Designing a minibinder against an XkdN-like protein

The target is an XkdN-like protein from Bacillales, possibly just one domain of it.

Target sequence: MSKRLTVTDLLKEKEKYVMKDNVTEELYIERLDATITIQKPSRSLVLEAHGIEEEGGSDIFLIYNSVTEPNLKDAELQKAFDCKEPTDIVEKVFSPGEIVTIAQYGLSLAGYSDSVKRVKDLKN

Starting binder sequence: DKIIRRLRAYLDGKSSLFSALKALKRFYEQGFSFDFLDDEEERERAEATSYAFYEGEPPDPEALAGEGARSLAAKLLRYLERKEAAQ

Modelled complex:
């Protein structure tokens, strides 16, 4: 049985309960045998990505602006991969399936996940 | 049309949640009703989410959290497929 969250709980363990602006996750990319770091996208970033009409463009834009390691904005990297537009790097580094998965994890960090459930929907 | 394609892509794991959100927005833009959804709370969330994106406002992430988004996409897809088959 989950406990009821109280003011005392929040005061006692403030850092545990405060939603942090700089939330990150490490994701393992099997093809690359390496990890990347993605930062929690802001709500305004999610809206901006949603507004992109090009097929697959929303995912690419979100990844470009949310992955912090490797630094996809690095000028030497951009030049080495012959990027015409800054976001070109995303499709040059990641496969289509990886792009979908990474974007979905980014949206999950932004709060579009199963993190909240009605108490009556919980099972014993 | 693009609505069904987007819903299938999302549900098959070939596109992210963005595809479902764009499908909802387009469905709402065409003036269709979410009355096919039996659950009143789900109807209200679908309408609010579609309206928020249509108006260029960010939706509340908790309104779209979790199983709700996949369930809504699946129900909308089934509805549209039945409607198409009936024509």
């Amino acid at each position: 049985m989950s406990k009821r969250l109280t003011v005392t709980d929040l005061l006692k363990e403030k850092e545990k309960y405060v939603m942090k602006d700089n939330v990150t996750e490490e994701l393992y990319i099997e093809r690359l045998d390496a990890t990347i770091t993605i930062q929690k996208p802001s709500r305004s970033l999610v809206l901006e990505a949603h507004g992109i009409e090009e097929e697959g463009g929303s995912d690419i834009f979100l990844i470009y602006n949310s992955v912090t390691e490797p630094n996809l904005k690095d000028a030497e990297l951009q030049k080495a991969f012959d990027c015409k537009e800054p976001t070109d790097i995303v499709e040059k580094v990641f496969s289509p399936g990886e792009i979908v998965t990474i974007a979905q994890y980014g949206l999950s960090l932004a709060g579009y996940s199963d993190s909240v459930k009605r108490v009556k929907d919980l099972k014993n | 049309d693009k609505i069904i394609r987007r819903l299938r892509a999302y549900l098959d794991g070939k596109s992210s949640l963005f595809s479902a959100l764009k499908a909802l927005k387009r469905f709402y833009e065409q003036g269709f009703s979410f009355d096919f959804l039996d659950d009143e709370e789900e109807r209200e969330r679908a309408e609010a989410t579609s309206y928020a994106f249509y108006e260029g406002e960010p939706p509340d992430p908790e309104a779209l959290a979790g199983e709700g988004a996949r369930s809504l996409a699946a129900k909308l897809l089934r509805y549209l497929e039945r409607k198409e088959a009936a024509q």

Every structure and outcome here is a computational prediction, and none comes from an assay.

1. The starting design is the baseline, and the first variant makes two mutations in it: L to F at position 21 and P to H at position 58. Binder L21, in helix 2, only grazes target H50, while the loop residue P58 rests on target R43 and L47. Predicted binding is about the same. F21 lies against target H50 and Y112, and H58 hydrogen-bonds to Y112 and the R43 backbone. However, the L47 contact goes, as does a bond from binder G66 to target D114, so gains and losses may cancel. Neither mutation is kept.

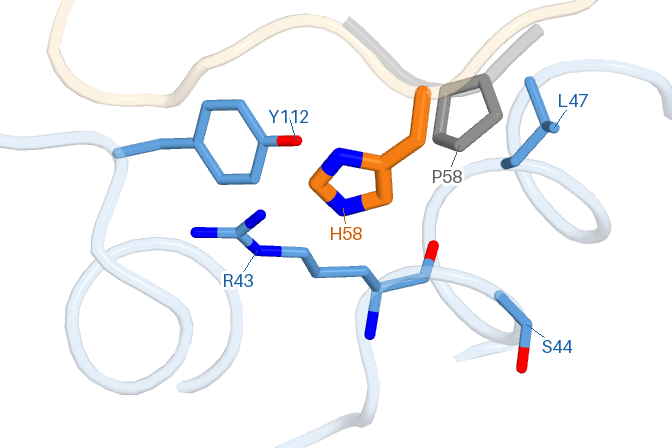
P to H at position 58, with the old side chain in gray, the new one in orange and target R43, S44, L47 and Y112 in blue. In every panel, a dashed line is a polar contact in that particular model; the text counts only contacts that most of the models share.

2. Next is G to Q at position 66, a loop glycine whose backbone hydrogen-bonds to target S113 and D114. By the model, the variant is about as likely to bind as the baseline. Q66 loses both bonds and just brushes D114, which suggests they contribute little in this design. The glycine stays.

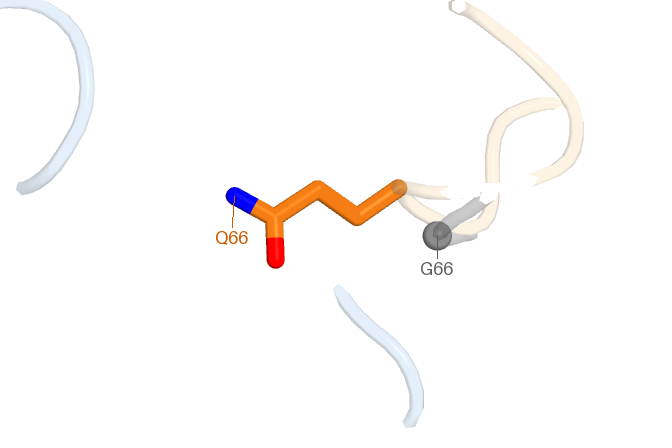
G to Q at position 66, with the old binder overlaid on the new pose and no target residue near enough to draw.

3. E to R at position 57 reverses the charge of a loop residue that makes only glancing contact with target L47. Predicted binding holds level. R57 is just as loosely engaged, and a new contact between binder E41 and target K120 brings no evident benefit. Charge probably matters little at a position with no charged partner, and the baseline stands.

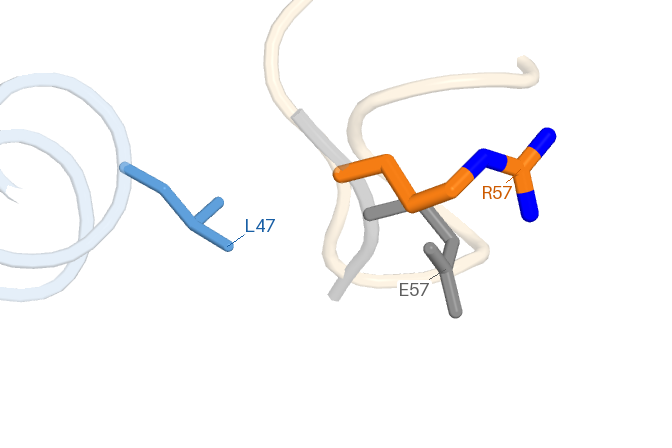
E to R at position 57, beside target L47.

4. In the same loop, D to Y at position 60 replaces an aspartate that skims target R43. The model finds no real change in the likelihood of binding. Y60 has no lasting contact with the target, so its large ring apparently goes unused. Elsewhere, binder R6 forms a salt bridge with target E53, but the variant is not kept.

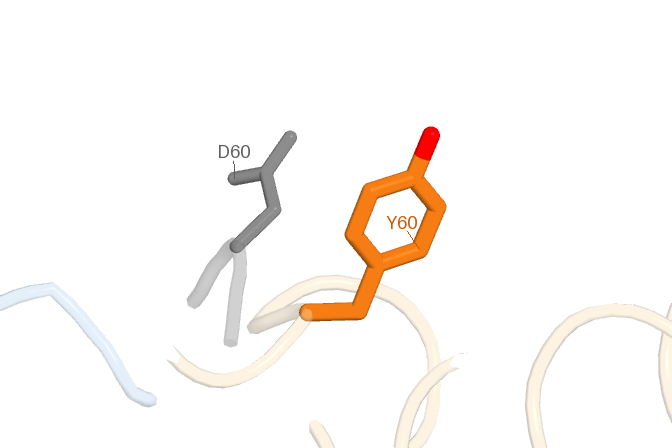
D to Y at position 60, with the old binder overlaid on the new pose and no target residue within drawing range.

5. This variant pairs K to H at position 22 with G to V at position 66. Binder K22, in helix 2, lies against target H50 and hydrogen-bonds to S58 and the I52 backbone, while binder G66 bonds to target S113 and D114. Predicted binding is essentially unchanged. H22 keeps the lysine's contacts and adds a bond to the H50 backbone. V66 gives up the glycine's bonds, and binder L17 slips off target Y112. One mutation could be masking the other, and both are set aside.

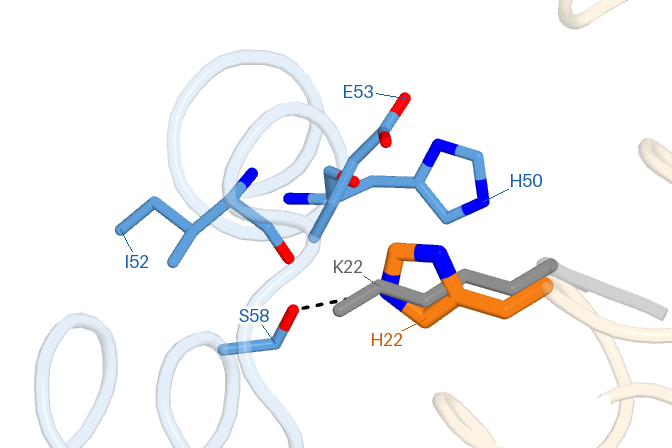
K to H at position 22, with target H50, I52, E53 and S58.

6. E to S at position 41 alters a helix 3 glutamate that forms a salt bridge with target R118. The variant is no more or less likely to bind, by the model. The short, neutral serine has no steady partner on the target. The bridge therefore looks dispensable, as exposed ion pairs often are because water competes for both charges. E41 remains in the baseline.

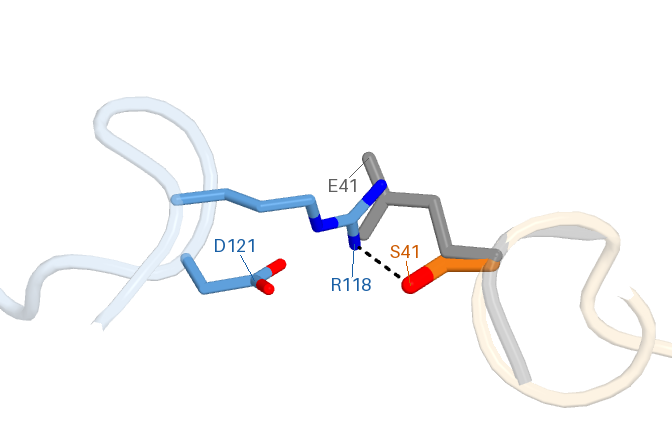
E to S at position 41, near target R118 and D121, with the old binder overlaid on the new pose.

7. A to S at position 65 adds a hydroxyl to a loop residue in light contact with target S113 and D114. Predicted binding stays about where it was. S65 hydrogen-bonds to D114 and the S113 backbone, and the salt bridge from binder R6 to target E53 appears again. Binder G66 loses its own bond to D114, so the loop may simply be trading one polar contact for another. The mutation is dropped.

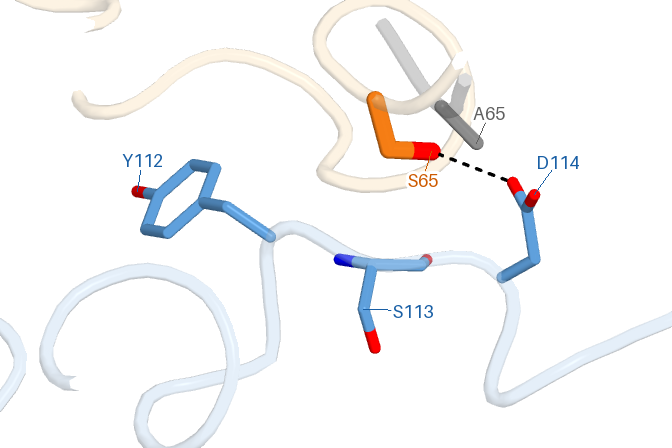
A to S at position 65, with target Y112, S113 and D114 and the old binder overlaid on the new pose.

8. L to H at position 17 changes a helix 2 residue that packs against target Y112 and hydrogen-bonds through its backbone to Q104. Predicted binding is weaker. The model cannot place this variant with confidence, so there are no reliable new contacts to read. A plausible explanation is that the spot beside Y112 suits a hydrophobic side chain better than a rigid, polar ring. The baseline keeps its leucine.

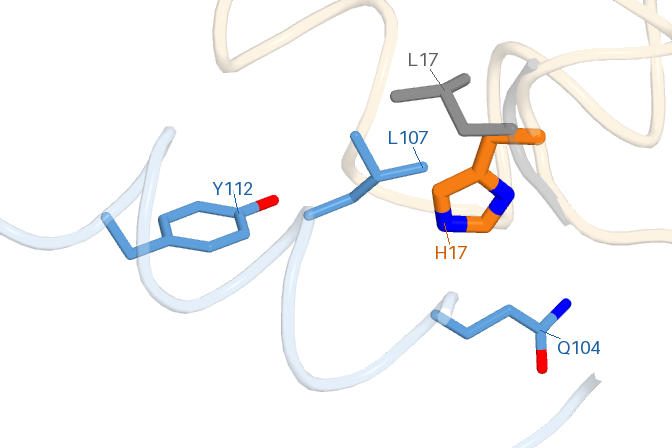
L to H at position 17, with target Q104, L107 and Y112.

9. F to L at position 53 shrinks a helix 3 side chain that sits against target L47 and H50. This variant is more likely to bind, by the model, and becomes the baseline. L53 keeps H50 but lets go of L47, and binder R6 gains the salt bridge to target E53. That bridge brought no improvement in variants 4 and 7, so the contacts do not really explain the result. Perhaps the smaller side chain lets the binder settle more comfortably around H50.

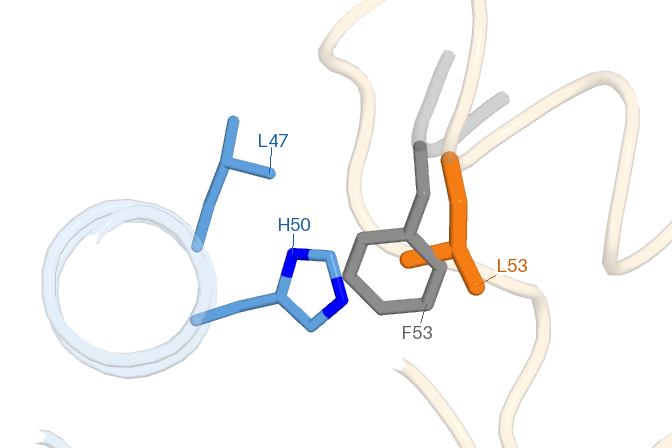
F to L at position 53, with target L47 and H50.

10. On the new baseline, S to K at position 16 replaces a loop serine that hydrogen-bonds to target D59. Predicted binding is much weaker, and the mutation is rejected. The model gives no dependable arrangement of the two chains. A lysine might seem a natural partner for an aspartate, but it is far longer than serine, and the likely problem is lack of room.

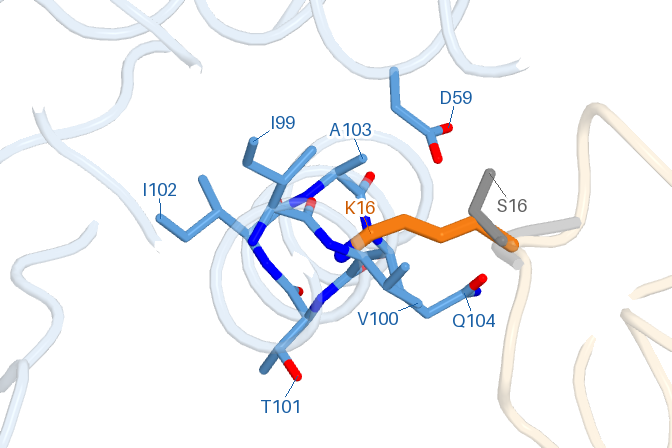
S to K at position 16, with the variant overlaid on the earlier design's pose near target D59, V100, A103 and Q104.

11. L to H at position 17 comes up again, now with L53 in the binder. The leucine still touches target Y112 and bonds through its backbone to Q104. By the model, the variant is far less likely to bind. Its placement is once more uncertain, and a loss on two baselines supports the idea that histidine is too polar or the wrong shape here. It is not carried forward.

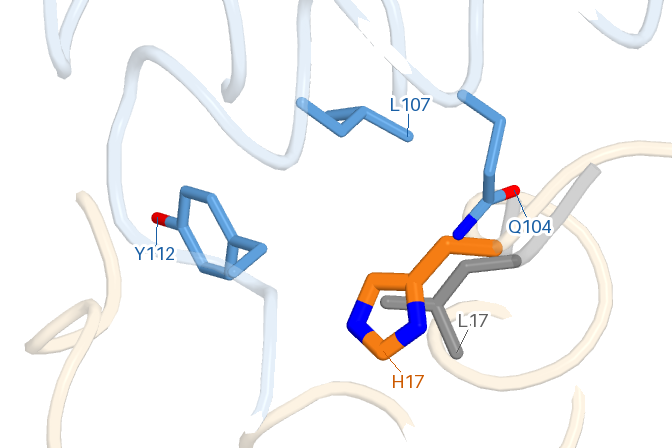
L to H at position 17 in the binder carrying L53, with target Q104, L107 and Y112.

12. K to H at position 25 swaps a helix 2 lysine that hardly reaches target H50. Predicted binding is much stronger, and this variant takes over as the baseline. Binder H25 both packs against H50 and hydrogen-bonds to it. A histidine ring offers a flat face along with nitrogens that can donate or accept a bond, and it has less flexibility to lose than lysine. With only one mutation made, this closer pairing is the likely source of the gain.

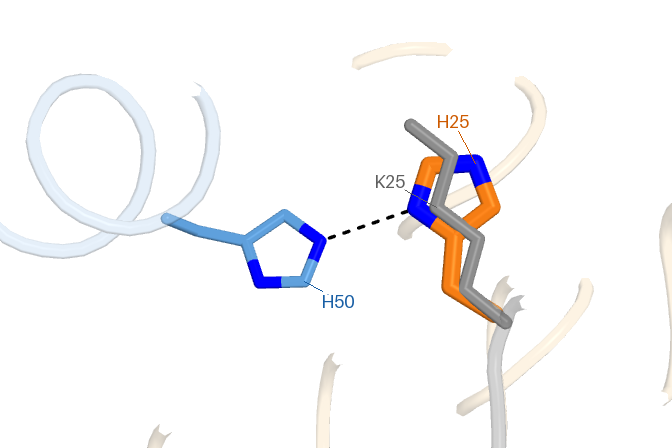
K to H at position 25, beside target H50.

13. Two helix 2 mutations come together: L to M at position 17 and K to H at position 22. Binder L17 contacts target Q104 and Y112, and binder K22 contacts target H50, I52 and S58. Predicted binding is stronger, so both enter the baseline. M17 preserves the leucine's contacts, consistent with a hydrophobic preference there. H22 keeps H50 and S58 but moves its hydrogen bond from the I52 backbone to that of H50. Binder S16 now nestles against target A103 and Q104, and binder R6 exchanges its salt bridge with target E53 for a bond to that residue's backbone. The fit may be snugger overall, but neither mutation is tested alone, so neither can take the credit.

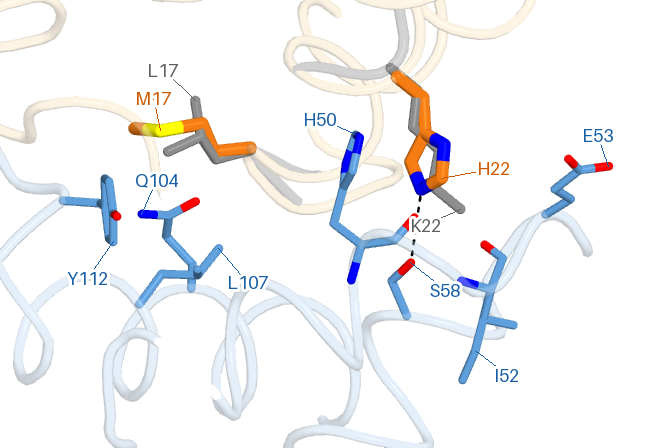
L to M at position 17 and K to H at position 22, with target H50, I52, S58, Q104, L107 and Y112.

14. Here R to Y at position 6 accompanies G to Q at position 66. Binder R6, in helix 1, hydrogen-bonds to the backbone of target E53, and binder G66 now pairs backbone to backbone with target V116. The model rates the variant less likely to bind. Both bonds vanish, leaving Y6 and Q66 only faintly in touch with the target, and binder H22 loses its bond to the target H50 backbone. The glutamine made no difference in variant 2, which might implicate the tyrosine, but G66 had other partners then. The cause stays open, and neither mutation is kept.

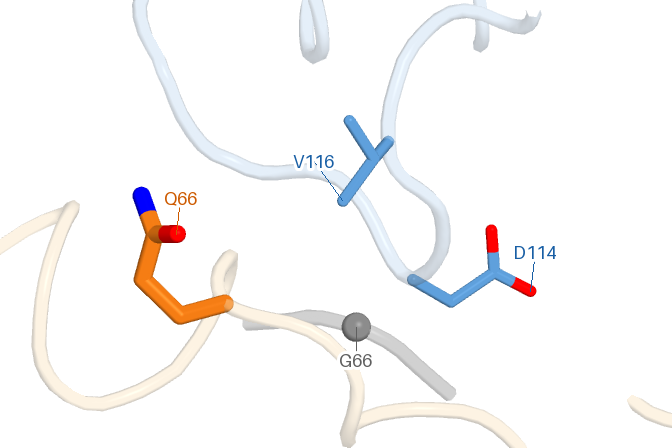
G to Q at position 66, with target D114 and V116.

15. P to F at position 58 replaces the loop proline that leans on target R43. Predicted binding is far weaker. F58 reaches target V46 and L47 instead, while binder P59 stops packing on target Y112, binder P61 on target R43, and binder H25 on target H50. The bulky hydrophobic ring seems to pull the loop out of position. Histidine was tolerated here in variant 1, alongside another mutation, perhaps because it could hold on to R43 and bond to Y112. The proline stays.

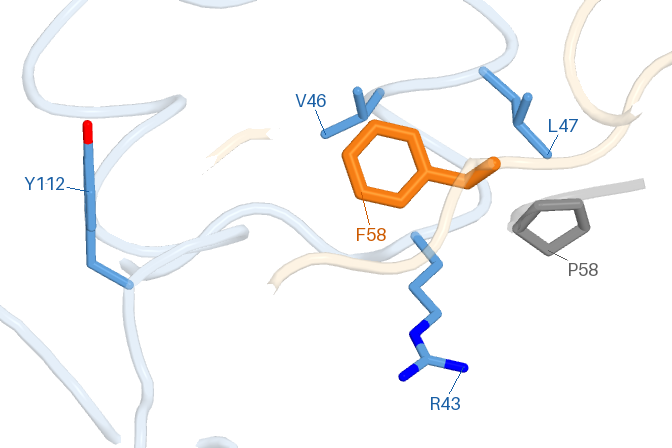
P to F at position 58, with target R43, V46, L47 and Y112.

16. This variant combines F to M at position 18 with P to D at position 61. Binder F18, in helix 2, sits among target V46, A49, H50, S58, D59, L62 and L107, and the loop residue P61 lies against target R43, G111 and Y112. It is much less likely to bind, by the model. M18 loses V46, D59 and L62, D61 keeps only a light touch on G111 and Y112, and binder G66 parts from target V116. Methionine probably underfills the pocket, and a charged aspartate may be a poor substitute for proline's nonpolar ring. Either or both could be responsible, and the baseline is unchanged.

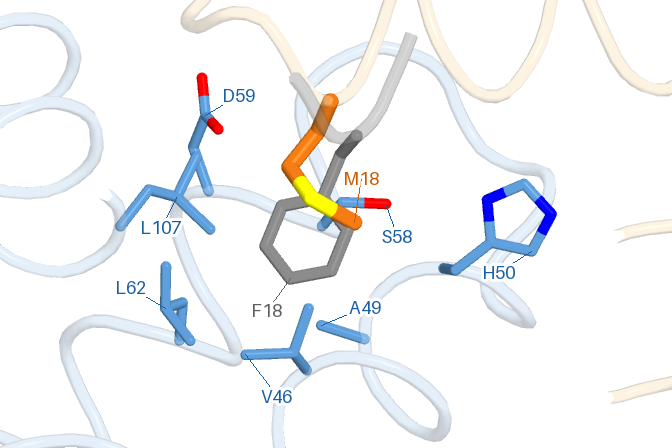
F to M at position 18, with target V46, A49, H50, S58, D59, L62 and L107.

17. S to F at position 16 exchanges the serine that hydrogen-bonds to target D59 and tucks against A103 and Q104. Predicted binding is much weaker, and the serine is retained. As with lysine, the model cannot settle on a trustworthy complex. Since a charged side chain and an aromatic one both fare badly, their shared bulk is the likeliest reason, perhaps together with the loss of the serine's hydroxyl.

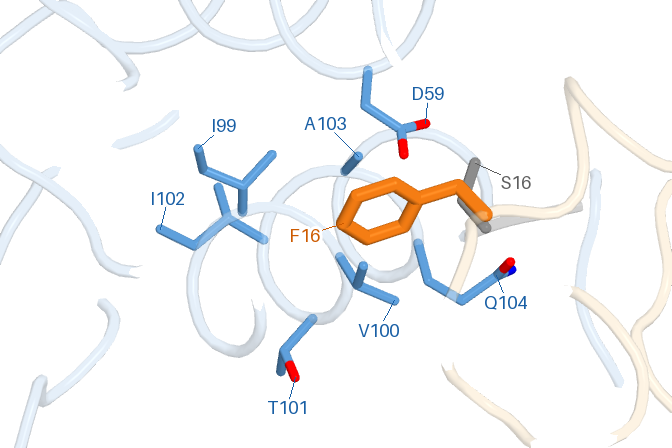
S to F at position 16, with the variant overlaid on the earlier design's pose near target D59, V100, A103 and Q104.

The best design overall is variant 13. It carries L to M at position 17, K to H at positions 22 and 25, and F to L at position 53. Its predicted binding is much stronger than that of the starting design, and the model is confident in its interface.

Final binder sequence: DKIIRRLRAYLDGKSSMFSALHALHRFYEQGFSFDFLDDEEERERAEATSYALYEGEPPDPEALAGEGARSLAAKLLRYLERKEAAQ

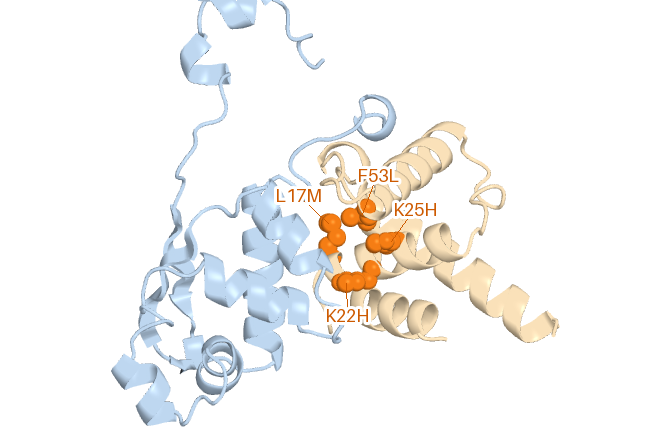
The whole final complex, with the target in pale blue, the binder in pale orange and the side chains that differ from the start as orange spheres.

For this target, the predictions favor an interface built around helix 2 of the binder. Position 16 needs to stay small, with serine bonding to target D59 beside A103 and Q104. Position 17 suits a hydrophobic side chain, leucine or methionine, against target Y112. Phenylalanine at 18 fills the largely hydrophobic pocket lined by target V46, A49, L62 and L107, though it is never mutated alone. Target H50 is the other focus: histidine at binder position 25 gives the clearest predicted gain, leucine does better than phenylalanine at 53, and histidine at 22 fits well, although its separate contribution is unknown.

The predictions also favor keeping the binder's prolines at 58, 59 and 61 against target R43 and Y112, and leaving R6 and G66 in place. On the starting design, the mutations at binder positions 41, 57, 60 and 65 make little difference, even when a salt bridge or hydrogen bond comes or goes. The changes to avoid, by the model, are large side chains at 16, histidine at 17, phenylalanine at 58, and the pairings of Y6 with Q66 and of M18 with D61.